# Mutating a nanobody against a Deinococcus DUF309 protein

The target is a DUF309 domain-containing protein from Deinococcus.

Target sequence: MQERLKKGILLFNARQYWEAHEAWEELWMQATGDDRKALSVLILFAAAMHKRWVHGSLTHRNFHKAQRHLNEIPCLFEGINLCSLKETVWQALSDPEVTPEIPLD

Starting nanobody, numbered sequentially along the chain: EVQLLESGGGLVQPGGSLRLSCAASGRSVSSLFMAWFRQAPGKERELVSEIETDGSTNYADSVKGRFTISRDNSKNTLYLQMNSLKPEDTAVYYCNAEIDDDLGFDEYWGQGTLVTVSS

The predicted pose of the binder on its target:
Amino acid sequence: MQERLKKGILLFNARQYWEAHEAWEELWMQATGDDRKALSVLILFAAAMHKRWVHGSLTHRNFHKAQRHLNEIPCLFEGINLCSLKETVWQALSDPEVTPEIPLD
Amino acid sequence: EVQLLESGGGLVQPGGSLRLSCAASGRSVSSLFMAWFRQAPGKERELVSEIETDGSTNYADSVKGRFTISRDNSKNTLYLQMNSLKPEDTAVYYCNAEIDDDLGFDEYWGQGTLVTVSS
């Protein structure tokens, strides 16, 4: 697993959504094809969580952008099940008791 | 970088009409997802209407058929036409914009404009 990808996962699981988004953006800038779309999904999930719980945004546009990308790629990316993560992030956008987590290993 | 300035709020009788304006600067409204939100006293902020970059619109069920979102690209302004106003429409109305990109991070809010519907 690429070091910046893992760094972003650790930050995301620590609820540091702004910093996770920044770590993944560095990879995204050099990625192409399905890898770029998968990184966009991760970035947009982090942005959705940050905007919802830090800025009080209720539009959920970043989640819906992520879902559109995810519909075009496989669920599995570098050992991450993006489809399972989508389900948890959606729940977490309306329920502060739900914390999305990306399993390592 | 993107600044939003709402205007057009005020006191209006039930059944009346009002048009809100949101003047944008820093980016063209044609490159933004834009929305109107409102917040009544003691309530959470709620989506009223949104317009996507392609012009597609969505409305909350409580305002469908009474409110119309639109934009004028030449004036770089978002509008909300509010007809058949009810006391439950009383709220501070906020303009919201997001940049349409895969980074998803730049969200902007106006200061709000108060709408009061009362006899």

All structures and binding effects here come from prediction, and none from measurement.

## 1. Position 52

With glutamate 52 to aspartate in CDR2, predicted association with the target is about on par with the starting binder. The mutation shortens the side chain and keeps its charge. Neither design has a reliable pose, and the start remains the best design so far.

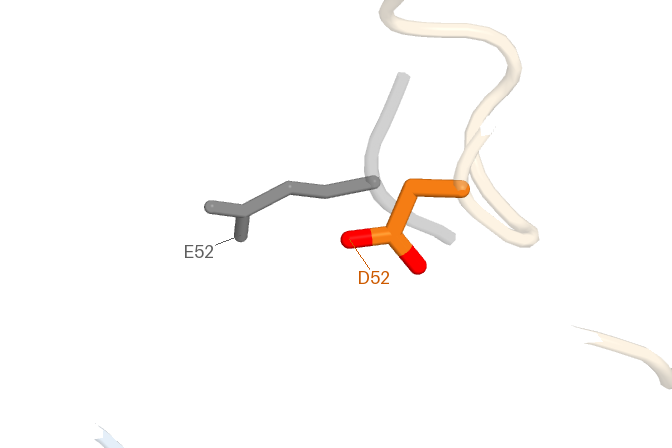
Glutamate 52 to aspartate, with the old side chain gray and the new one orange; target residues, blue in other close-ups, are too distant to appear. Here and below, any dashes link polar atoms that lie close in one sampled model; a bond that most other predictions lack is treated as absent in the text.

## 2. Positions 98 and 102

For the variant with glutamate 98 to alanine and aspartate 102 to serine, the computed result is a loss of binding. CDR3 gives up two negative charges, but with placement still uncertain, no contact explains the loss.

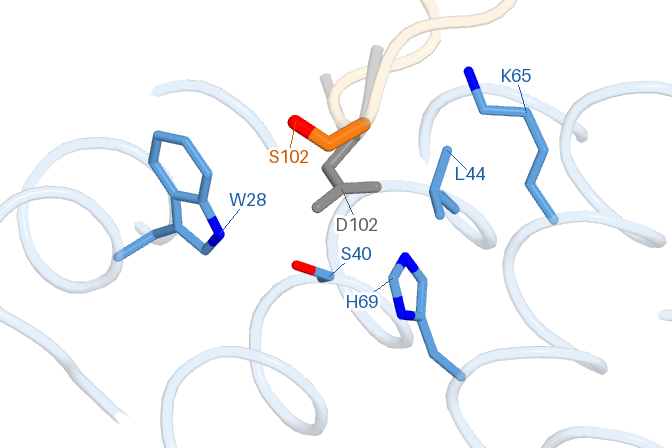
Aspartate 102 to serine, with target Trp28, Ser40, Leu44, Lys65 and His69.

## 3. Positions 96, 103 and 105

With asparagine 96 to aspartate, leucine 103 to arginine and phenylalanine 105 to tyrosine, the binder is predicted to hold the target about as firmly as before. This more polar CDR3 still finds no dependable pose, so the tie says little about these positions. The starting sequence stays.

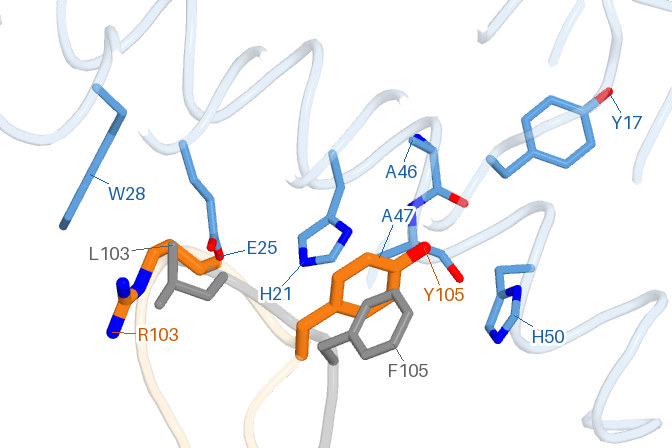
Phenylalanine 105 to tyrosine and leucine 103 to arginine, with target residues including Tyr17, His21, Glu25 and Trp28.

## 4. Positions 52 and 102

Predicted binding after glutamate 52 to aspartate and aspartate 102 to serine is far stronger, and both mutations are carried forward. A defined pose emerges, in which binder Asp52 forms a salt bridge with target Arg61 and Ser102 makes a backbone hydrogen bond to target Lys65.

Asp52 alone made little difference, so Ser102 matters in this background, though it is never tested by itself. Removing a charge may help CDR3 settle, since neighboring Leu103 and Phe105 lie against largely nonpolar parts of the target's helices.

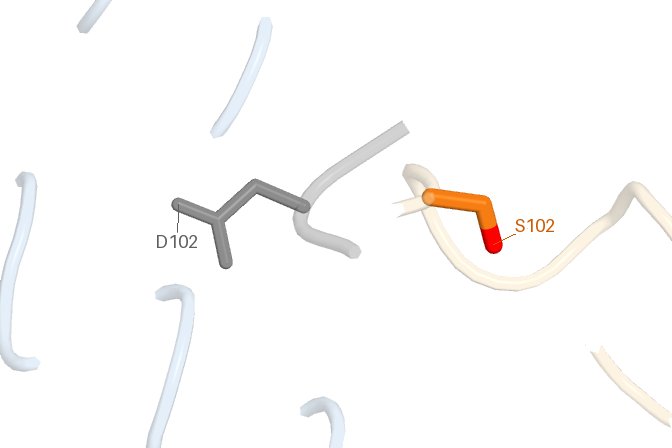
Aspartate 102 to serine, with the old binder laid onto the new pose and no target residue near enough to draw.

## 5. Positions 52, 103 and 107

Introduced together, aspartate 52 to glutamate, leucine 103 to tyrosine and glutamate 107 to aspartate are a large setback for predicted binding. The pose becomes unreliable. In the best design so far, Asp52 pairs with target Arg61, Glu107 hydrogen-bonds to target His55, and Leu103 nestles against target Trp28, Ser40, Ile43 and Leu44. Tyrosine may be too bulky for that patch, but its effect is not isolated.

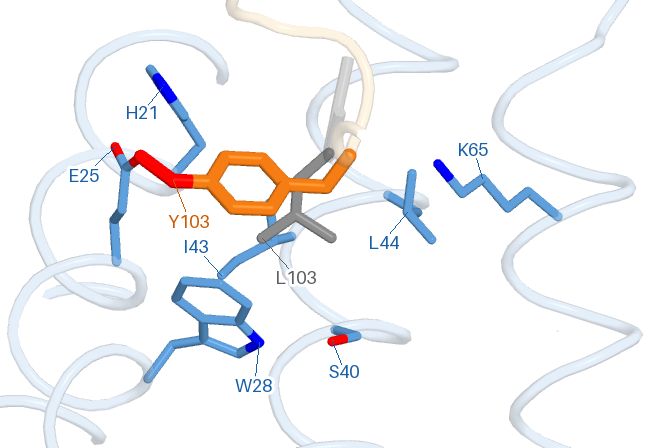
Leucine 103 to tyrosine, with target residues including Trp28, Ser40, Ile43 and Leu44.

## 6. Positions 103 and 105

For the binder carrying leucine 103 to isoleucine and phenylalanine 105 to tyrosine, modelled association is disfavored relative to the best design so far. Of leucine's four partners, Ile103 keeps only target Trp28. Phe105 lies among target Tyr17, Trp18, His21, Ile43, Ala46, Ala47 and His50, whereas Tyr105 keeps only Trp18, His21 and Ala47 and adds Lys51.

The pose shifts, and binder Asp100 and Ser102 lose their backbone hydrogen bonds to target Lys65. The site appears sensitive to a moved branch point, an added hydroxyl, or both.

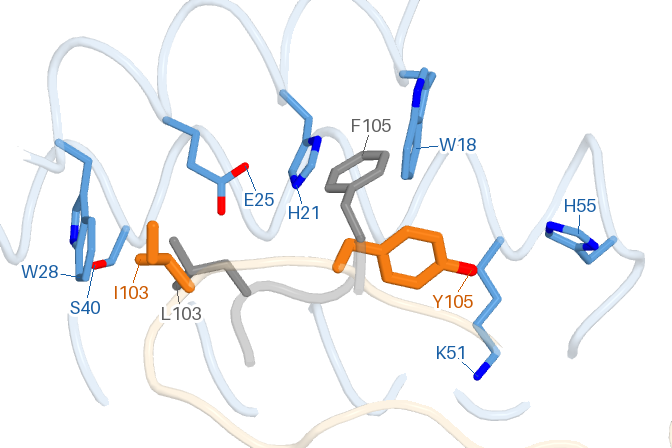
Phenylalanine 105 to tyrosine and leucine 103 to isoleucine, with target residues including Trp18, His21, Trp28 and Lys51.

## 7. Positions 103, 104 and 105

The variant with leucine 103 to tyrosine, glycine 104 to proline and phenylalanine 105 to serine shows a loss in computed binding. It docks differently, with Tyr103 against target Trp18 and His50, two former partners of Phe105. Gly104 only brushed the target, and neither Pro104 nor Ser105 keeps a stable contact. One ring probably cannot replace two hydrophobic anchors.

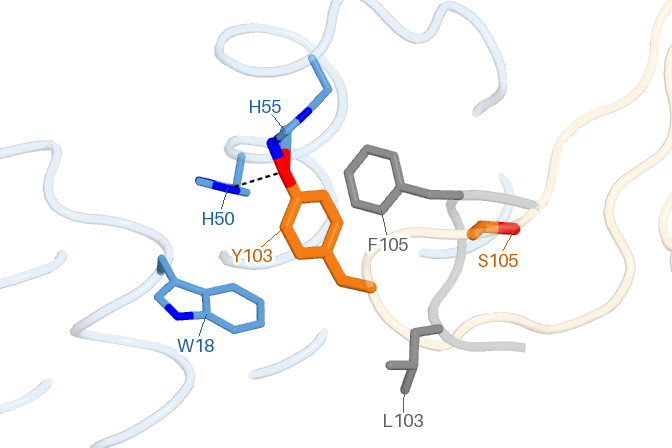
Leucine 103 to tyrosine and phenylalanine 105 to serine, with the old binder laid onto the new pose beside target Trp18, His50 and His55.

## 8. Positions 52, 103 and 107

With aspartate 52 to lysine, leucine 103 to tyrosine and glutamate 107 to aspartate, the binder is expected to hold the target far less firmly. No trustworthy pose remains. Lysine puts a positive charge where Asp52 paired with target Arg61, but variant 5 fares similarly with an acid there, so the shared mutations may be responsible.

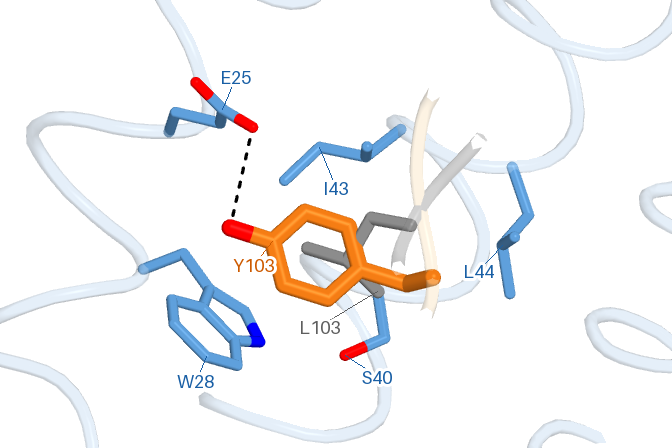
Leucine 103 to tyrosine, with target Glu25, Trp28, Ser40, Ile43 and Leu44.

## 9. Positions 33, 100 and 103

Modelled binding after phenylalanine 33 to glutamine, aspartate 100 to glutamate and leucine 103 to isoleucine is far weaker, and the binder's placement becomes uncertain. Phe33, in CDR1, rests on target Thr59 and Arg61, while Asp100 makes a salt bridge to that arginine. Glutamate keeps the charge, so the lost ring and altered packing at 103 are plausible causes, though neither is isolated.

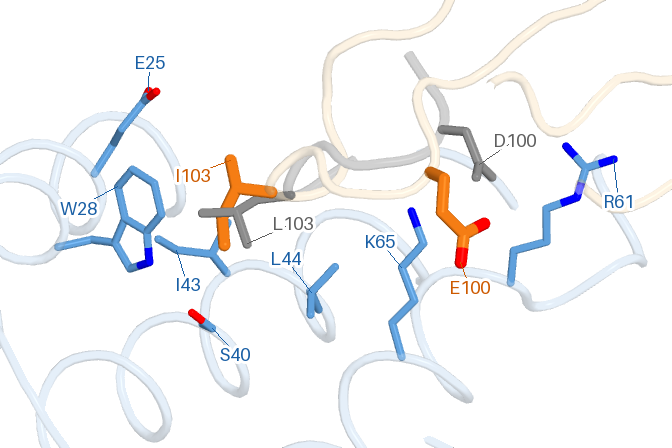
Leucine 103 to isoleucine and aspartate 100 to glutamate, with target residues including Trp28, Leu44, Arg61 and Lys65.

## 10. Positions 100 and 103

Aspartate 100 to tyrosine with leucine 103 to isoleucine is a major setback for predicted binding. Again the pose is unresolved. Tyrosine cannot make the salt bridge from Asp100 to target Arg61, and isoleucine may fit the leucine patch poorly, so either could contribute.

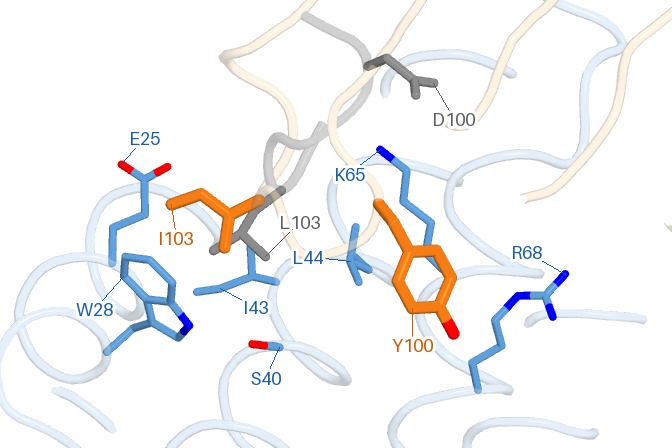
Leucine 103 to isoleucine and aspartate 100 to tyrosine, with target residues including Trp28, Leu44, Lys65 and Arg68.

## 11. Positions 33, 100 and 107

For the binder carrying phenylalanine 33 to tyrosine, aspartate 100 to glutamate and glutamate 107 to aspartate, predicted association is favored over the best design so far. All three are kept.

Tyr33 stays on target Arg61, though not Thr59. The longer Glu100 forms salt bridges with both target Arg61 and Arg68 and retains the backbone hydrogen bond to Lys65. Asp107 trades a hydrogen bond to target His55 for a salt bridge with Lys51, and binder Glu98 gains one with target Lys65. Better charge pairing is a likely explanation, although no single mutation can be credited.

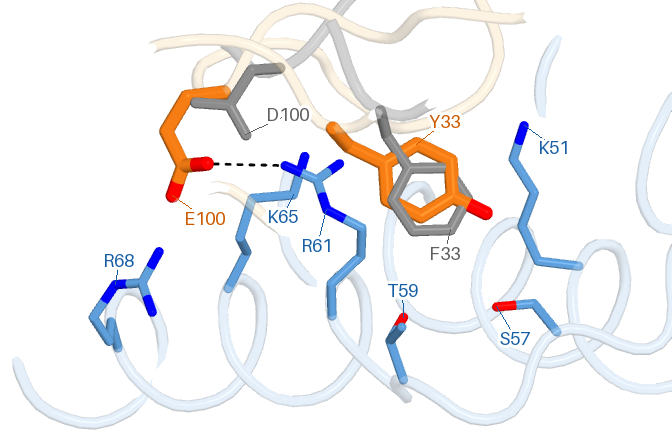
Phenylalanine 33 to tyrosine and aspartate 100 to glutamate, with target residues including Thr59, Arg61, Lys65 and Arg68.

## 12. Positions 33, 103 and 105

For tyrosine 33 to aspartate, leucine 103 to tyrosine and phenylalanine 105 to leucine, the computed result is a large loss of binding. The variant has no dependable pose. It removes the ring on target Arg61, enlarges the side chain against target Trp28 and shrinks the one against target Trp18 and His21, so three packing sites change at once.

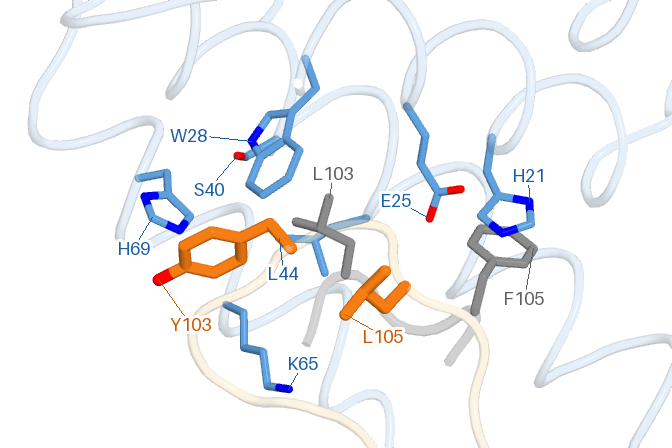
Leucine 103 to tyrosine and phenylalanine 105 to leucine, with target residues including His21, Trp28, Ser40 and Leu44.

## 13. Position 33

With tyrosine 33 to glutamate alone, the binder is predicted to hold the target much less firmly. Glu33 still lies against target Arg61 and even adds salt bridges to it and Lys65. However, binder Glu50 loses its packing against target Ser57, and Leu103 loses target Leu44. The aromatic ring may seat the binder in a way that another acid, among several already facing this basic patch, cannot.

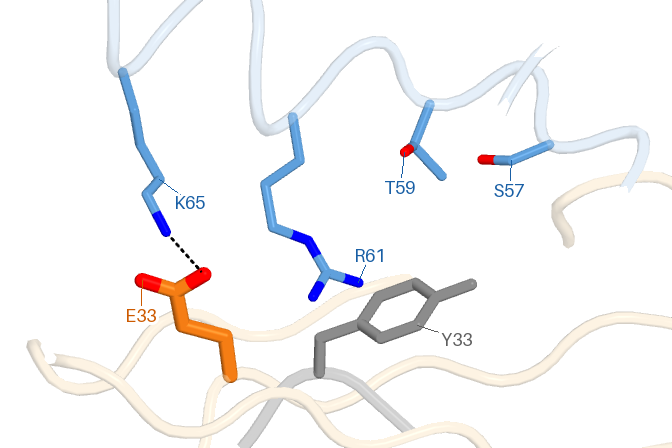
Tyrosine 33 to glutamate, with target Ser57, Thr59, Arg61 and Lys65.

## 14. Position 99

Predicted binding after isoleucine 99 to proline is far stronger, and this variant becomes the best design so far. Ile99 only grazes target Arg61 and Lys65, and Pro99 grazes just Lys65, so direct contact hardly explains the gain. Binder Glu98 gains a hydrogen bond to target Asn62, while Asp52 exchanges its salt bridge with target Arg61 for packing against Thr59. Proline restricts the backbone and may hold CDR3 in a shape suited to the site.

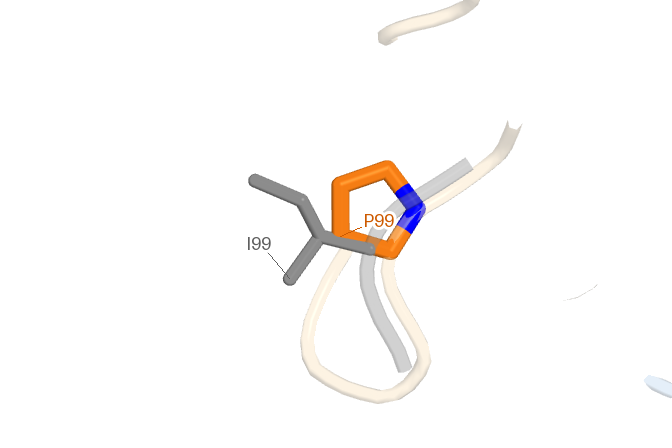
Isoleucine 99 to proline, with no target residue near enough to draw.

## 15. Positions 99 and 102

Introduced into this binder, proline 99 to arginine and serine 102 to threonine are a large setback for modelled binding. Arg99 makes only glancing contact with target Arg61 and Lys65, both positive like itself, and Thr102 keeps the backbone hydrogen bond to Lys65.

The two contacts gained with proline disappear, and salt bridges from binder Asp52 and Glu100 to target Arg61 return without compensating. This fits a role for loop shape, though threonine may share responsibility.

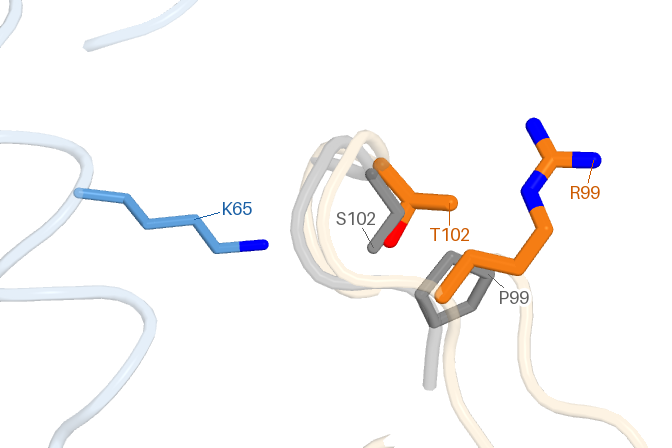
Serine 102 to threonine and proline 99 to arginine, with target Lys65.

## 16. Positions 50, 104 and 107

For the binder carrying glutamate 50 to histidine, glycine 104 to alanine and aspartate 107 to glutamate, predicted association is strongly disfavored. No reliable pose remains. Glu50, in CDR2, grips a target loop, hydrogen-bonding to Ser57 and the Leu58 backbone and packing against Ser57 and Thr59. Gly104 and Asp107 hold target Lys51 through a backbone hydrogen bond and a salt bridge, respectively. Histidine may disrupt the loop contacts, or alanine may strain the turn, but the effects cannot be separated.

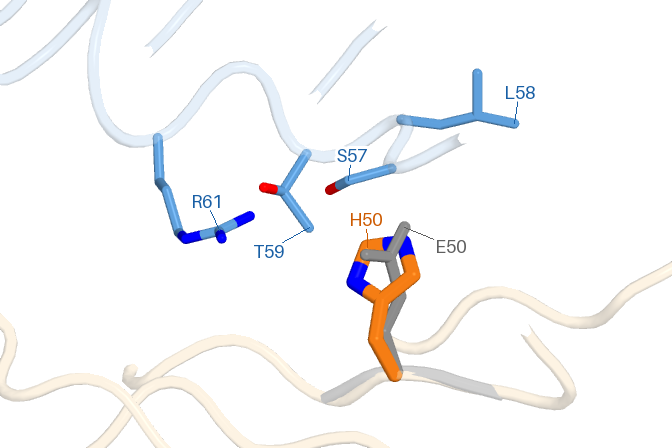
Glutamate 50 to histidine, with the variant laid onto the earlier pose beside target Ser57, Leu58, Thr59 and Arg61.

## What this target wants from a binder

The best design overall is variant 14, which is predicted to bind far better than the start and has a confidently modelled interface. Its mutations leave Tyr33, Asp52, Pro99, Glu100, Ser102 and Asp107.

Final sequence: EVQLLESGGGLVQPGGSLRLSCAASGRSVSSLYMAWFRQAPGKERELVSEIDTDGSTNYADSVKGRFTISRDNSKNTLYLQMNSLKPEDTAVYYCNAEPEDSLGFDDYWGQGTLVTVSS

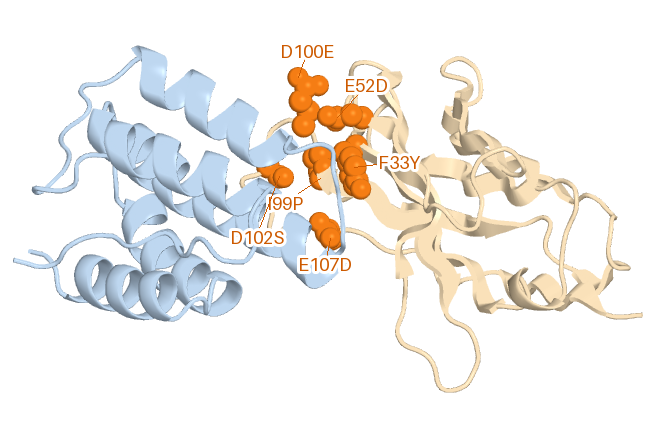
The final complex, with the target pale blue, the binder pale orange and the side chains that differ from the start as orange spheres.

The predictions favor two hydrophobic CDR3 anchors on the target's helices: Leu103 against target Trp28, Ser40, Ile43 and Leu44, and Phe105 in the site that includes target Tyr17, Trp18, His21 and His50. Between them, Gly104 makes a backbone hydrogen bond to target Lys51.

Around these anchors, they favor well-placed acids and a constrained loop. Binder Glu98 pairs with target Lys51, Arg61 and Lys65, and Asp107 with Lys51. Glu100 and the small, neutral Ser102 make backbone hydrogen bonds to target Lys65, while Pro99 probably shapes the loop. Outside CDR3, an aromatic at 33 covers target Thr59 and Arg61, Glu50 and Asp52 meet the target loop from Ser57 to Thr59, and framework Phe37 rests on target His55. Binder Asp106 sits near the like-charged target Glu25, a possible liability that remains untested.

The predictions argue against replacing the ring at 33 with an acid, or giving up packing and loop shape for extra salt bridges. They also discourage changing Leu103 or Phe105: once a pose is established, every variant that does so fares worse, though always with more than one mutation.